# Fitting a minibinder to a halobacterial thymidylyltransferase

The chemical problem at this site is to cover a patch of leucines, alanines and aromatic rings while accommodating the acids and arginines around it. Burying nonpolar surface generally pays, but stripping water from a charged group is costly unless it finds a partner.

The target is glucose-1-phosphate thymidylyltransferase from Halobacteria, and the binder is a helical 73-residue protein. All structures and binding outcomes here come from computational modelling, not measurement.

Target sequence: MDAIIPAAGRGTRLGELTDDRPKGLVDVAGKPLLAYALDTAVEAGVDELIVIIGYEGAQIVEQFGDAYRDVPITYVHQREQLGLGHAVLQARHAVDGTFLLVNGDNVFVDGVTPALEAVRAEGVDGVLGVEEVSREVARTTGVIETEEGAITGIVEKPDDPPSQLVTTGCYVLPEETFHACALVQPSAEGEYQLSEAVGLLCRAGFDFETVELGPRVNVNEPGDIEQAAKLVCGIG

Starting binder: QEREEKKFERILRILKFFLDSSDGENLLTIEQLEYFLAFLKKFNEEEEDEETKAYKERFEKLLEEKKEEEAKQ

Residues numbered above 73 always belong to the target. Initially, the binder's first helix lies across Leu183, Leu200 and Ala204, while its second covers His179 and Ala182. Each candidate is built from and compared with the parent, the best design so far.

## R13D + F39R

Per the model, R13D + F39R probably impairs recognition of the target. In the parent, binder Arg13 rests against Ala204 and Phe39 against His179. The candidate cannot be placed reliably, so its contacts are unknown. Reversing one charge and introducing another beside the histidine could each be costly.

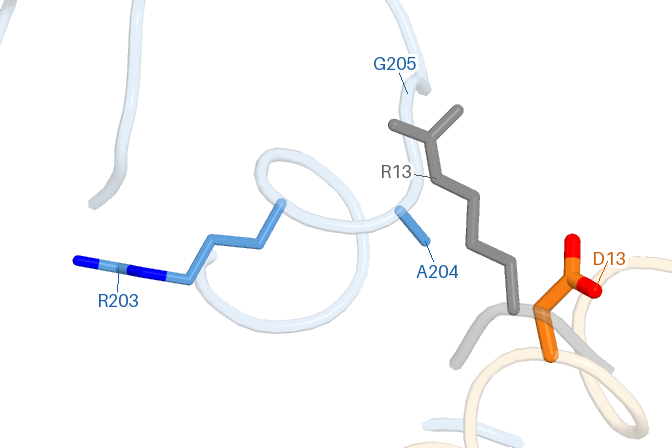
R13D, overlaid on the parent's pose near Arg203, Ala204 and Gly205, with the old side chain gray, the new one orange and target residues blue. Here and below, any dashes link polar atoms that lie close in one sampled model; the discussion ignores those that don't recur across predictions.

## L27G + Y35N

The predicted effect of L27G + Y35N on binding is neutral. Binder Gly27 only grazes Gln185, which the leucine contacted. Asn35 gives up the tyrosine's packing against Arg92, His179 and Ala182 and its hydrogen bond to His179. Binder Phe17 picks up Leu200, but the contacts do not really explain this tolerance.

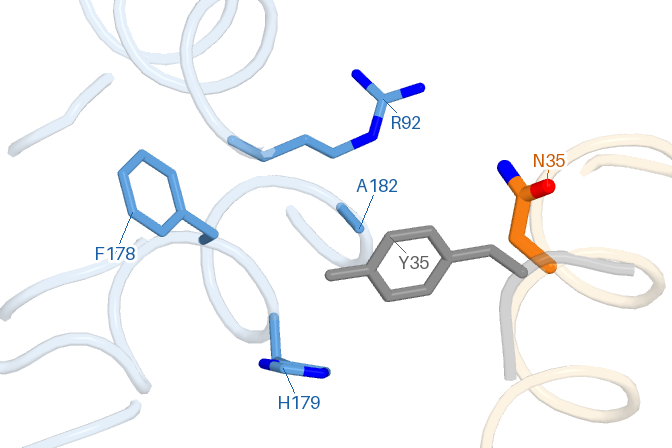
Y35N beside target Arg92, His179 and Ala182.

## F18Y + L27R

Following F18Y + L27R, the modelled complex shows essentially unchanged binding. Binder Tyr18 keeps the ring against Leu183 and trades packing with Gln185 for a hydrogen bond. Arg27 leans on Gln185 as the leucine did. The new bond may merely substitute for one to water.

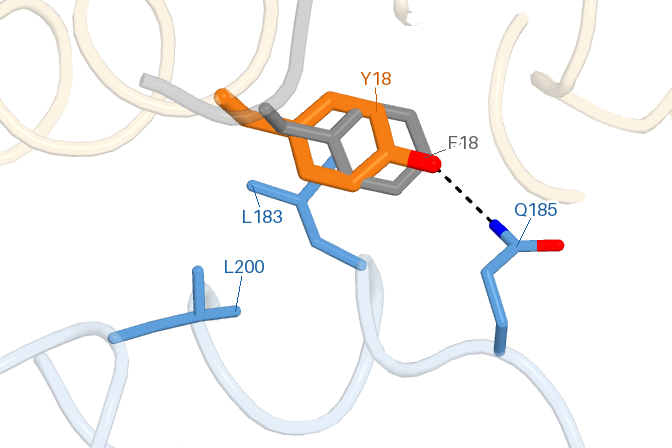
F18Y with target Leu183, Gln185 and Leu200.

## I11M + F18W + S21E + K42E

The I11M + F18W + S21E + K42E variant is predicted to gain a great deal of affinity, and it becomes the parent. Binder Glu21 forms a salt bridge with Arg203, where serine had no lasting contact. Trp18 keeps Leu183 and Gln185, reaches Leu200 and hydrogen-bonds to the Leu183 backbone. Met11 retains His179 but releases Glu176, and position 42 stays off the interface. Binder Lys7 also gains a salt bridge to Asp96.

Better charge pairing and wider nonpolar coverage are plausible causes, though no replacement can be credited alone.

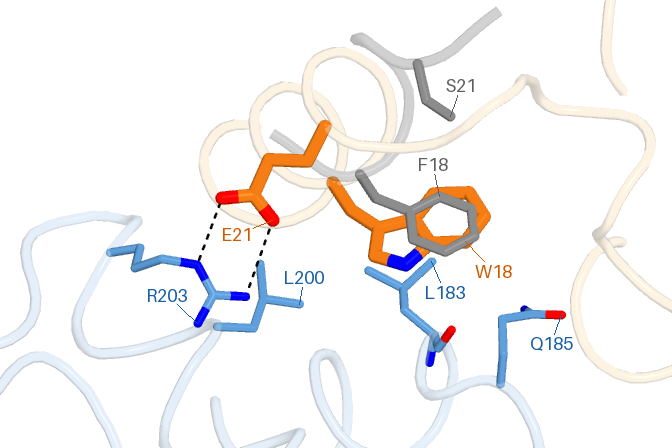
F18W and S21E with target Leu183, Gln185, Leu200 and Arg203.

## E4V + I14V

Following E4V + I14V, the target is expected to be bound about as well as by the parent. Binder position 4 makes no persistent contact either way. Val14, one carbon smaller than isoleucine, keeps Leu200 and Phe206 and gains Ala180, but loses Glu176, His179 and Leu201. A smaller branched side chain apparently suffices in this setting.

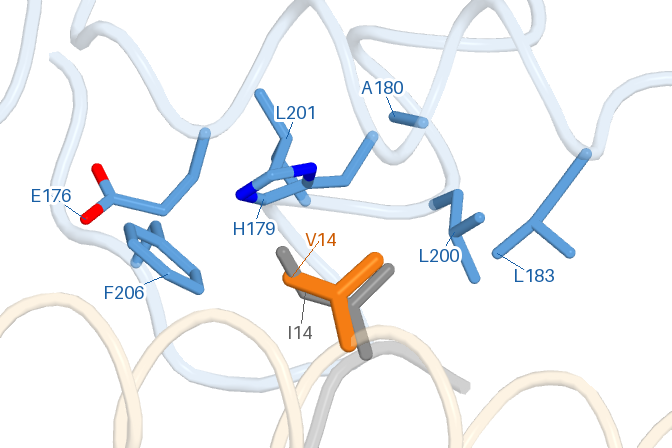
I14V among target His179, Ala180, Leu200, Leu201 and Phe206.

## R13K + F17T

The computed outcome of R13K + F17T is a gain in binding, and both replacements carry forward. Binder Lys13 preserves the arginine's hydrogen bond to the Ala204 backbone and also nestles against that residue. Thr17 keeps the phenylalanine's contacts with Arg203 and Ala204 and adds Leu200. Binder Ile14 now reaches Ala180, and Glu21 lies against Arg203, suggesting that smaller side chains let the helix seat more snugly.

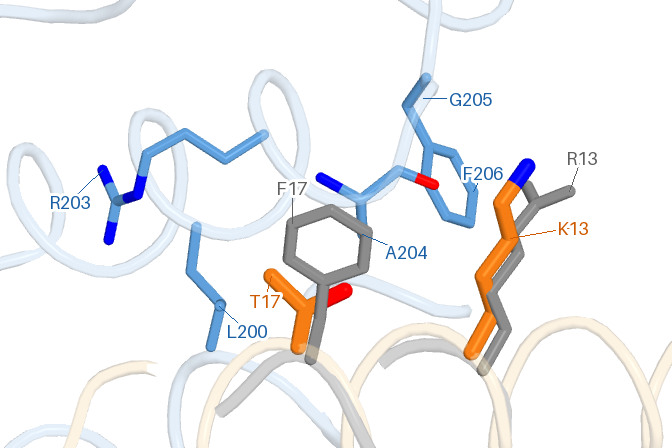
R13K and F17T beside target Leu200, Arg203 and Ala204.

## I14V + E70A

Per the model, I14V + E70A probably leaves recognition of the target intact. Binder Val14 loses Glu176 and Leu201 but holds His179, Ala180, Leu200 and Phe206, which may be enough nonpolar coverage. Position 70, in the third helix, is off the interface before and after. The parent stays.

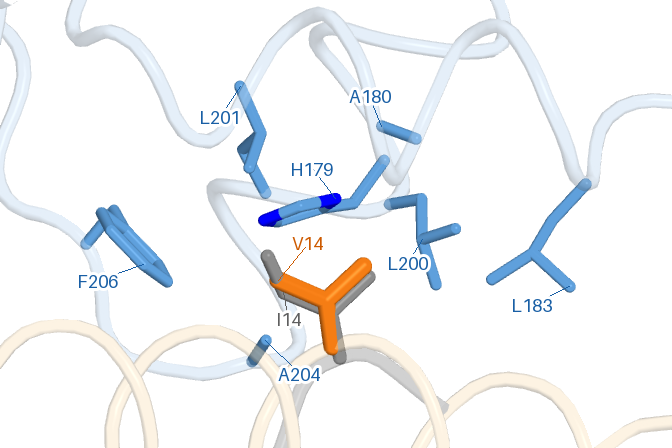
I14V with target His179, Ala180, Leu200 and Phe206.

## I14L + E21D

For I14L + E21D, the model's call on binding is unfavorable. Binder Leu14 keeps Leu200 and Leu201 and gains Ala204, but loses Glu176, His179, Ala180 and Phe206. The shorter Asp21 retains the salt bridge to Arg203 without packing against it, and binder Leu15 leaves Leu183. With size at 14 and charge at 21 conserved, shape and reach are the likely problems.

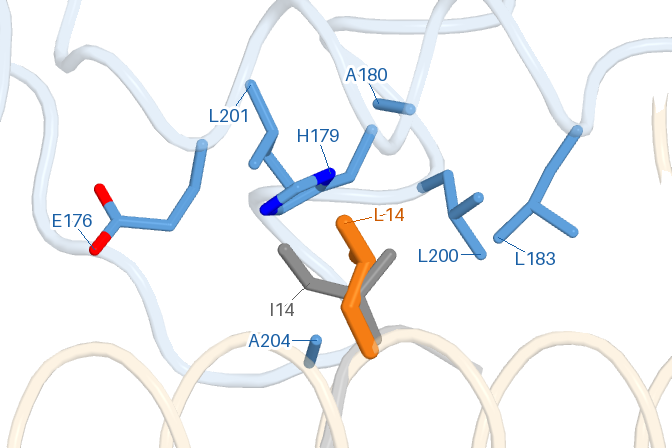
I14L among target His179, Ala180, Leu200, Leu201 and Ala204.

## T17V + Y35R

Following T17V + Y35R, the complex shows severely impaired binding in the prediction. Binder Val17 touches the same residues as threonine. Arg35, however, only brushes Leu89 and Ala182, abandoning the tyrosine's packing and its hydrogen bonds to His179.

Position 35 is the likelier culprit. Since asparagine was tolerated there in the starting design, placing a positive charge near target Arg92 may matter beyond the loss of the ring.

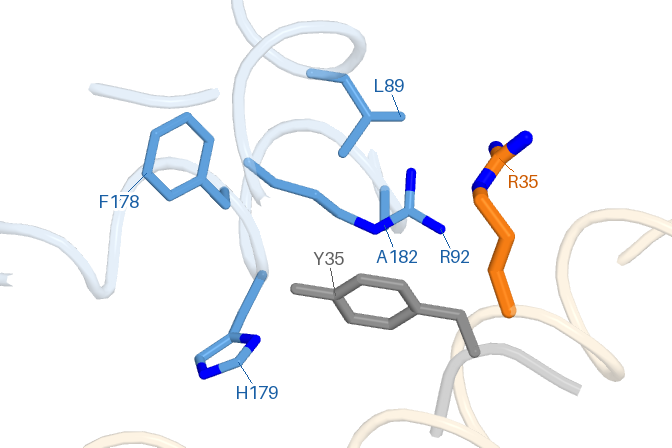
Y35R near target Leu89, Arg92, His179 and Ala182.

## F8I + W18F

The F8I + W18F variant is expected to gain affinity and takes over as parent. Binder position 8 has no regular target contact in either form. The restored Phe18 keeps Leu183 and Leu200 but gives up Gln185 and the hydrogen bond to the Leu183 backbone, which binder Gln32 now engages. The contacts do not clearly explain the gain, but the indole is evidently dispensable here.

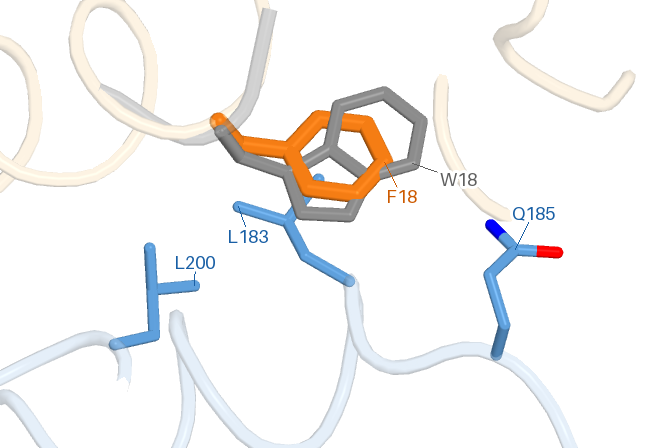
W18F against target Leu183, Gln185 and Leu200.

## I14V + Y35F

Following I14V + Y35F, the target is predicted to be bound far worse than by the parent. Binder Phe35 keeps the tyrosine's packing and adds Leu89, but the hydrogen bonds to His179 disappear. Val14 loses Glu176, His179 and Leu201.

Earlier tolerance of valine points toward the missing hydroxyl, perhaps because the ring still covers the histidine without offering a polar partner. However, those valine candidates carried Trp18, so valine may cost more beside Phe18.

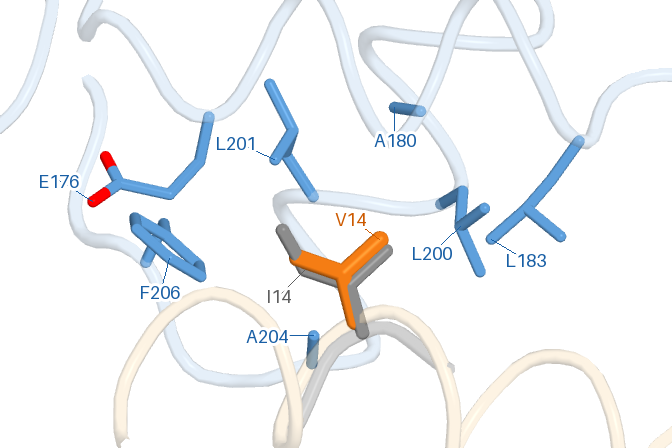
I14V near target Glu176, Ala180, Leu200, Leu201 and Phe206.

## I14W + Q32E

The modelled outcome of I14W + Q32E is a large loss of binding, with no trustworthy bound arrangement. Tryptophan is probably too bulky for the niche that binder Ile14 fills. Glu32 also lacks the amide with which Gln32 donates hydrogen bonds to the Ala182 and Leu183 backbone. Either could be responsible.

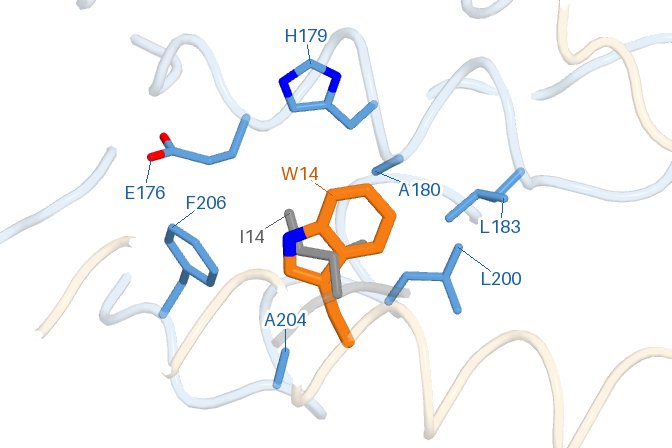
I14W among target His179, Ala180, Leu200 and Phe206.

## M11P + I14V

Per the model, M11P + I14V probably impairs recognition severely. Binder Pro11 keeps His179 and adds Glu176, while Val14 again loses Glu176, His179 and Leu201. Binder Lys7 loses its salt bridges to Asp96 and Glu175. Proline lacks a backbone NH and may distort the first helix, although valine could share the blame.

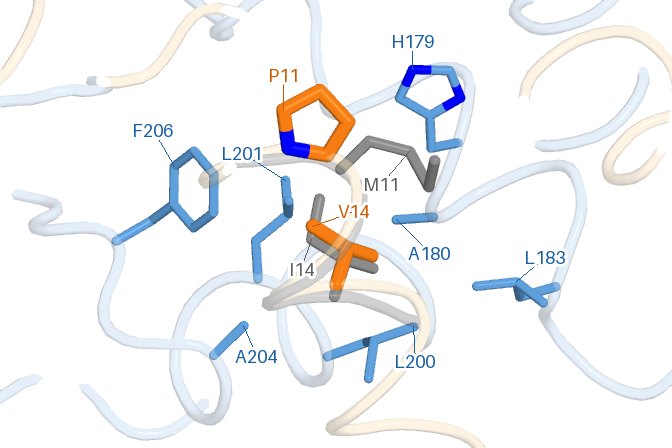
M11P and I14V near target His179, Ala180, Leu200 and Phe206.

## R10Y + F18Y + F36L + F39W

The predicted effect of R10Y + F18Y + F36L + F39W on binding is strongly unfavorable. Binder Tyr10 still lies against Glu176 and Phe206 but cannot reproduce the arginine's salt bridges to Asp125 and Glu176. Leu36 keeps Leu183 but loses His179, while Trp39 retains the histidine. Tyr18 keeps its packing and hydrogen-bonds to Gln185.

Binder Lys7 also loses Asp96, so weakened charge pairing is a reasonable suspect, though it is not isolated.

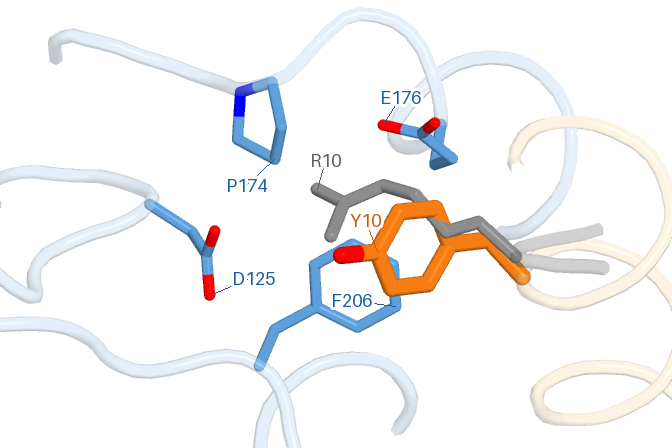
R10Y beside target Asp125, Glu176 and Phe206.

## F18N + E21Q

Following F18N + E21Q, the computed complex shows impaired binding. Binder Asn18 still touches Leu183 and Leu200, but offers these leucines a small polar amide in place of a ring. Gln21 stays against Arg203, with a hydrogen bond replacing the salt bridge. The partners are unchanged, so the loss probably reflects poorer chemical matching.

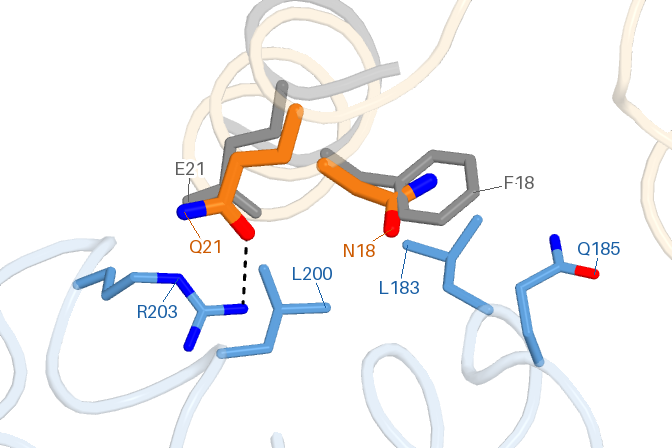
F18N and E21Q with target Leu183, Leu200 and Arg203.

## K13L + I14S + F18H + E21L

The K13L + I14S + F18H + E21L variant is predicted to lose much of its affinity. Binder Ser14 only skims the surface that isoleucine covered, and His18 puts a more polar ring against Leu183 and Leu200. Leu21 touches Arg203 without pairing with its charge. Leu13 reaches Phe206, where lysine merely brushed Ala204 and Gly205. A more polar center and a greasier rim seem to invert what the site needs.

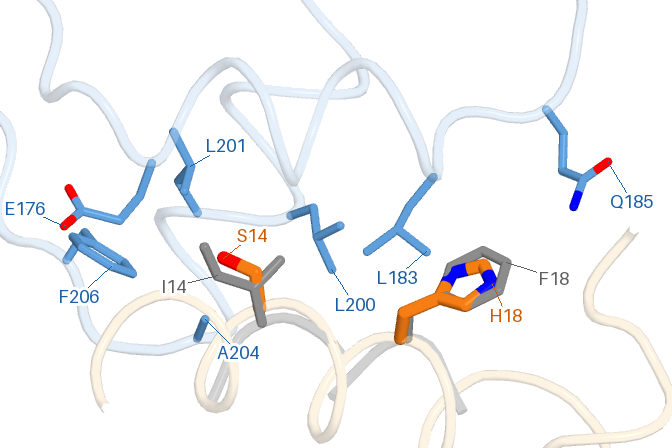
I14S and F18H near target Leu183, Leu200, Leu201 and Phe206.

## What this target wants from a binder

The best design is the F8I + W18F candidate, predicted to bind far better than the start through a confidently modelled interface. Overall it carries F8I + I11M + R13K + F17T + S21E + K42E.

Final binder: QEREEKKIERMLKILKTFLDESDGENLLTIEQLEYFLAFLKEFNEEEEDEETKAYKERFEKLLEEKKEEEAKQ

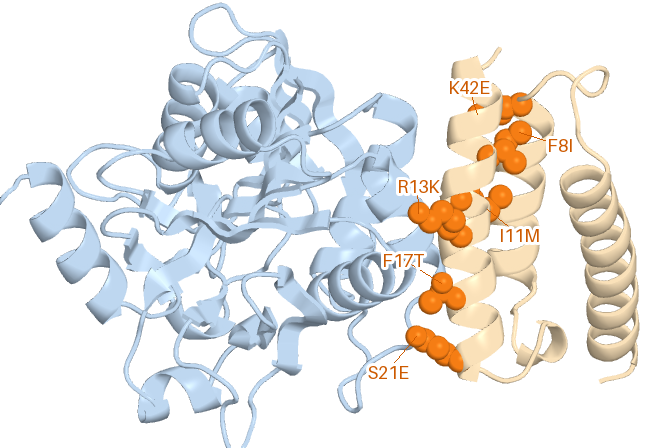
The final complex, with the target pale blue, the binder pale orange and side chains that differ from the start as orange spheres.

Because the replacements came in groups, individual preferences remain inferences. The predictions favor a nonpolar center on the binder: Ile14 between Ala180, Leu200, Leu201 and Phe206, with Leu15 against Leu183 and Phe18 spanning Leu183 and Leu200. Compact Thr17 fits beside Arg203 and Ala204. Met11, Phe36 and Phe39 surround His179, while Tyr35 adds both a ring and hydrogen bonding there, and Gln32 engages the neighboring backbone.

At the rim, they favor complementary charges on long side chains: binder Lys7 toward Asp96 and Glu175, Arg10 toward Asp125 and Glu176, and Glu21 toward Arg203.

The predictions argue against bulky or polar residues at binder position 14, asparagine or histidine at 18, arginine at 35, proline within the first helix, and neutralizing the rim charges. Valine at 14 and phenylalanine at 35 also deserve caution, since even these small trims are poorly tolerated together in the model.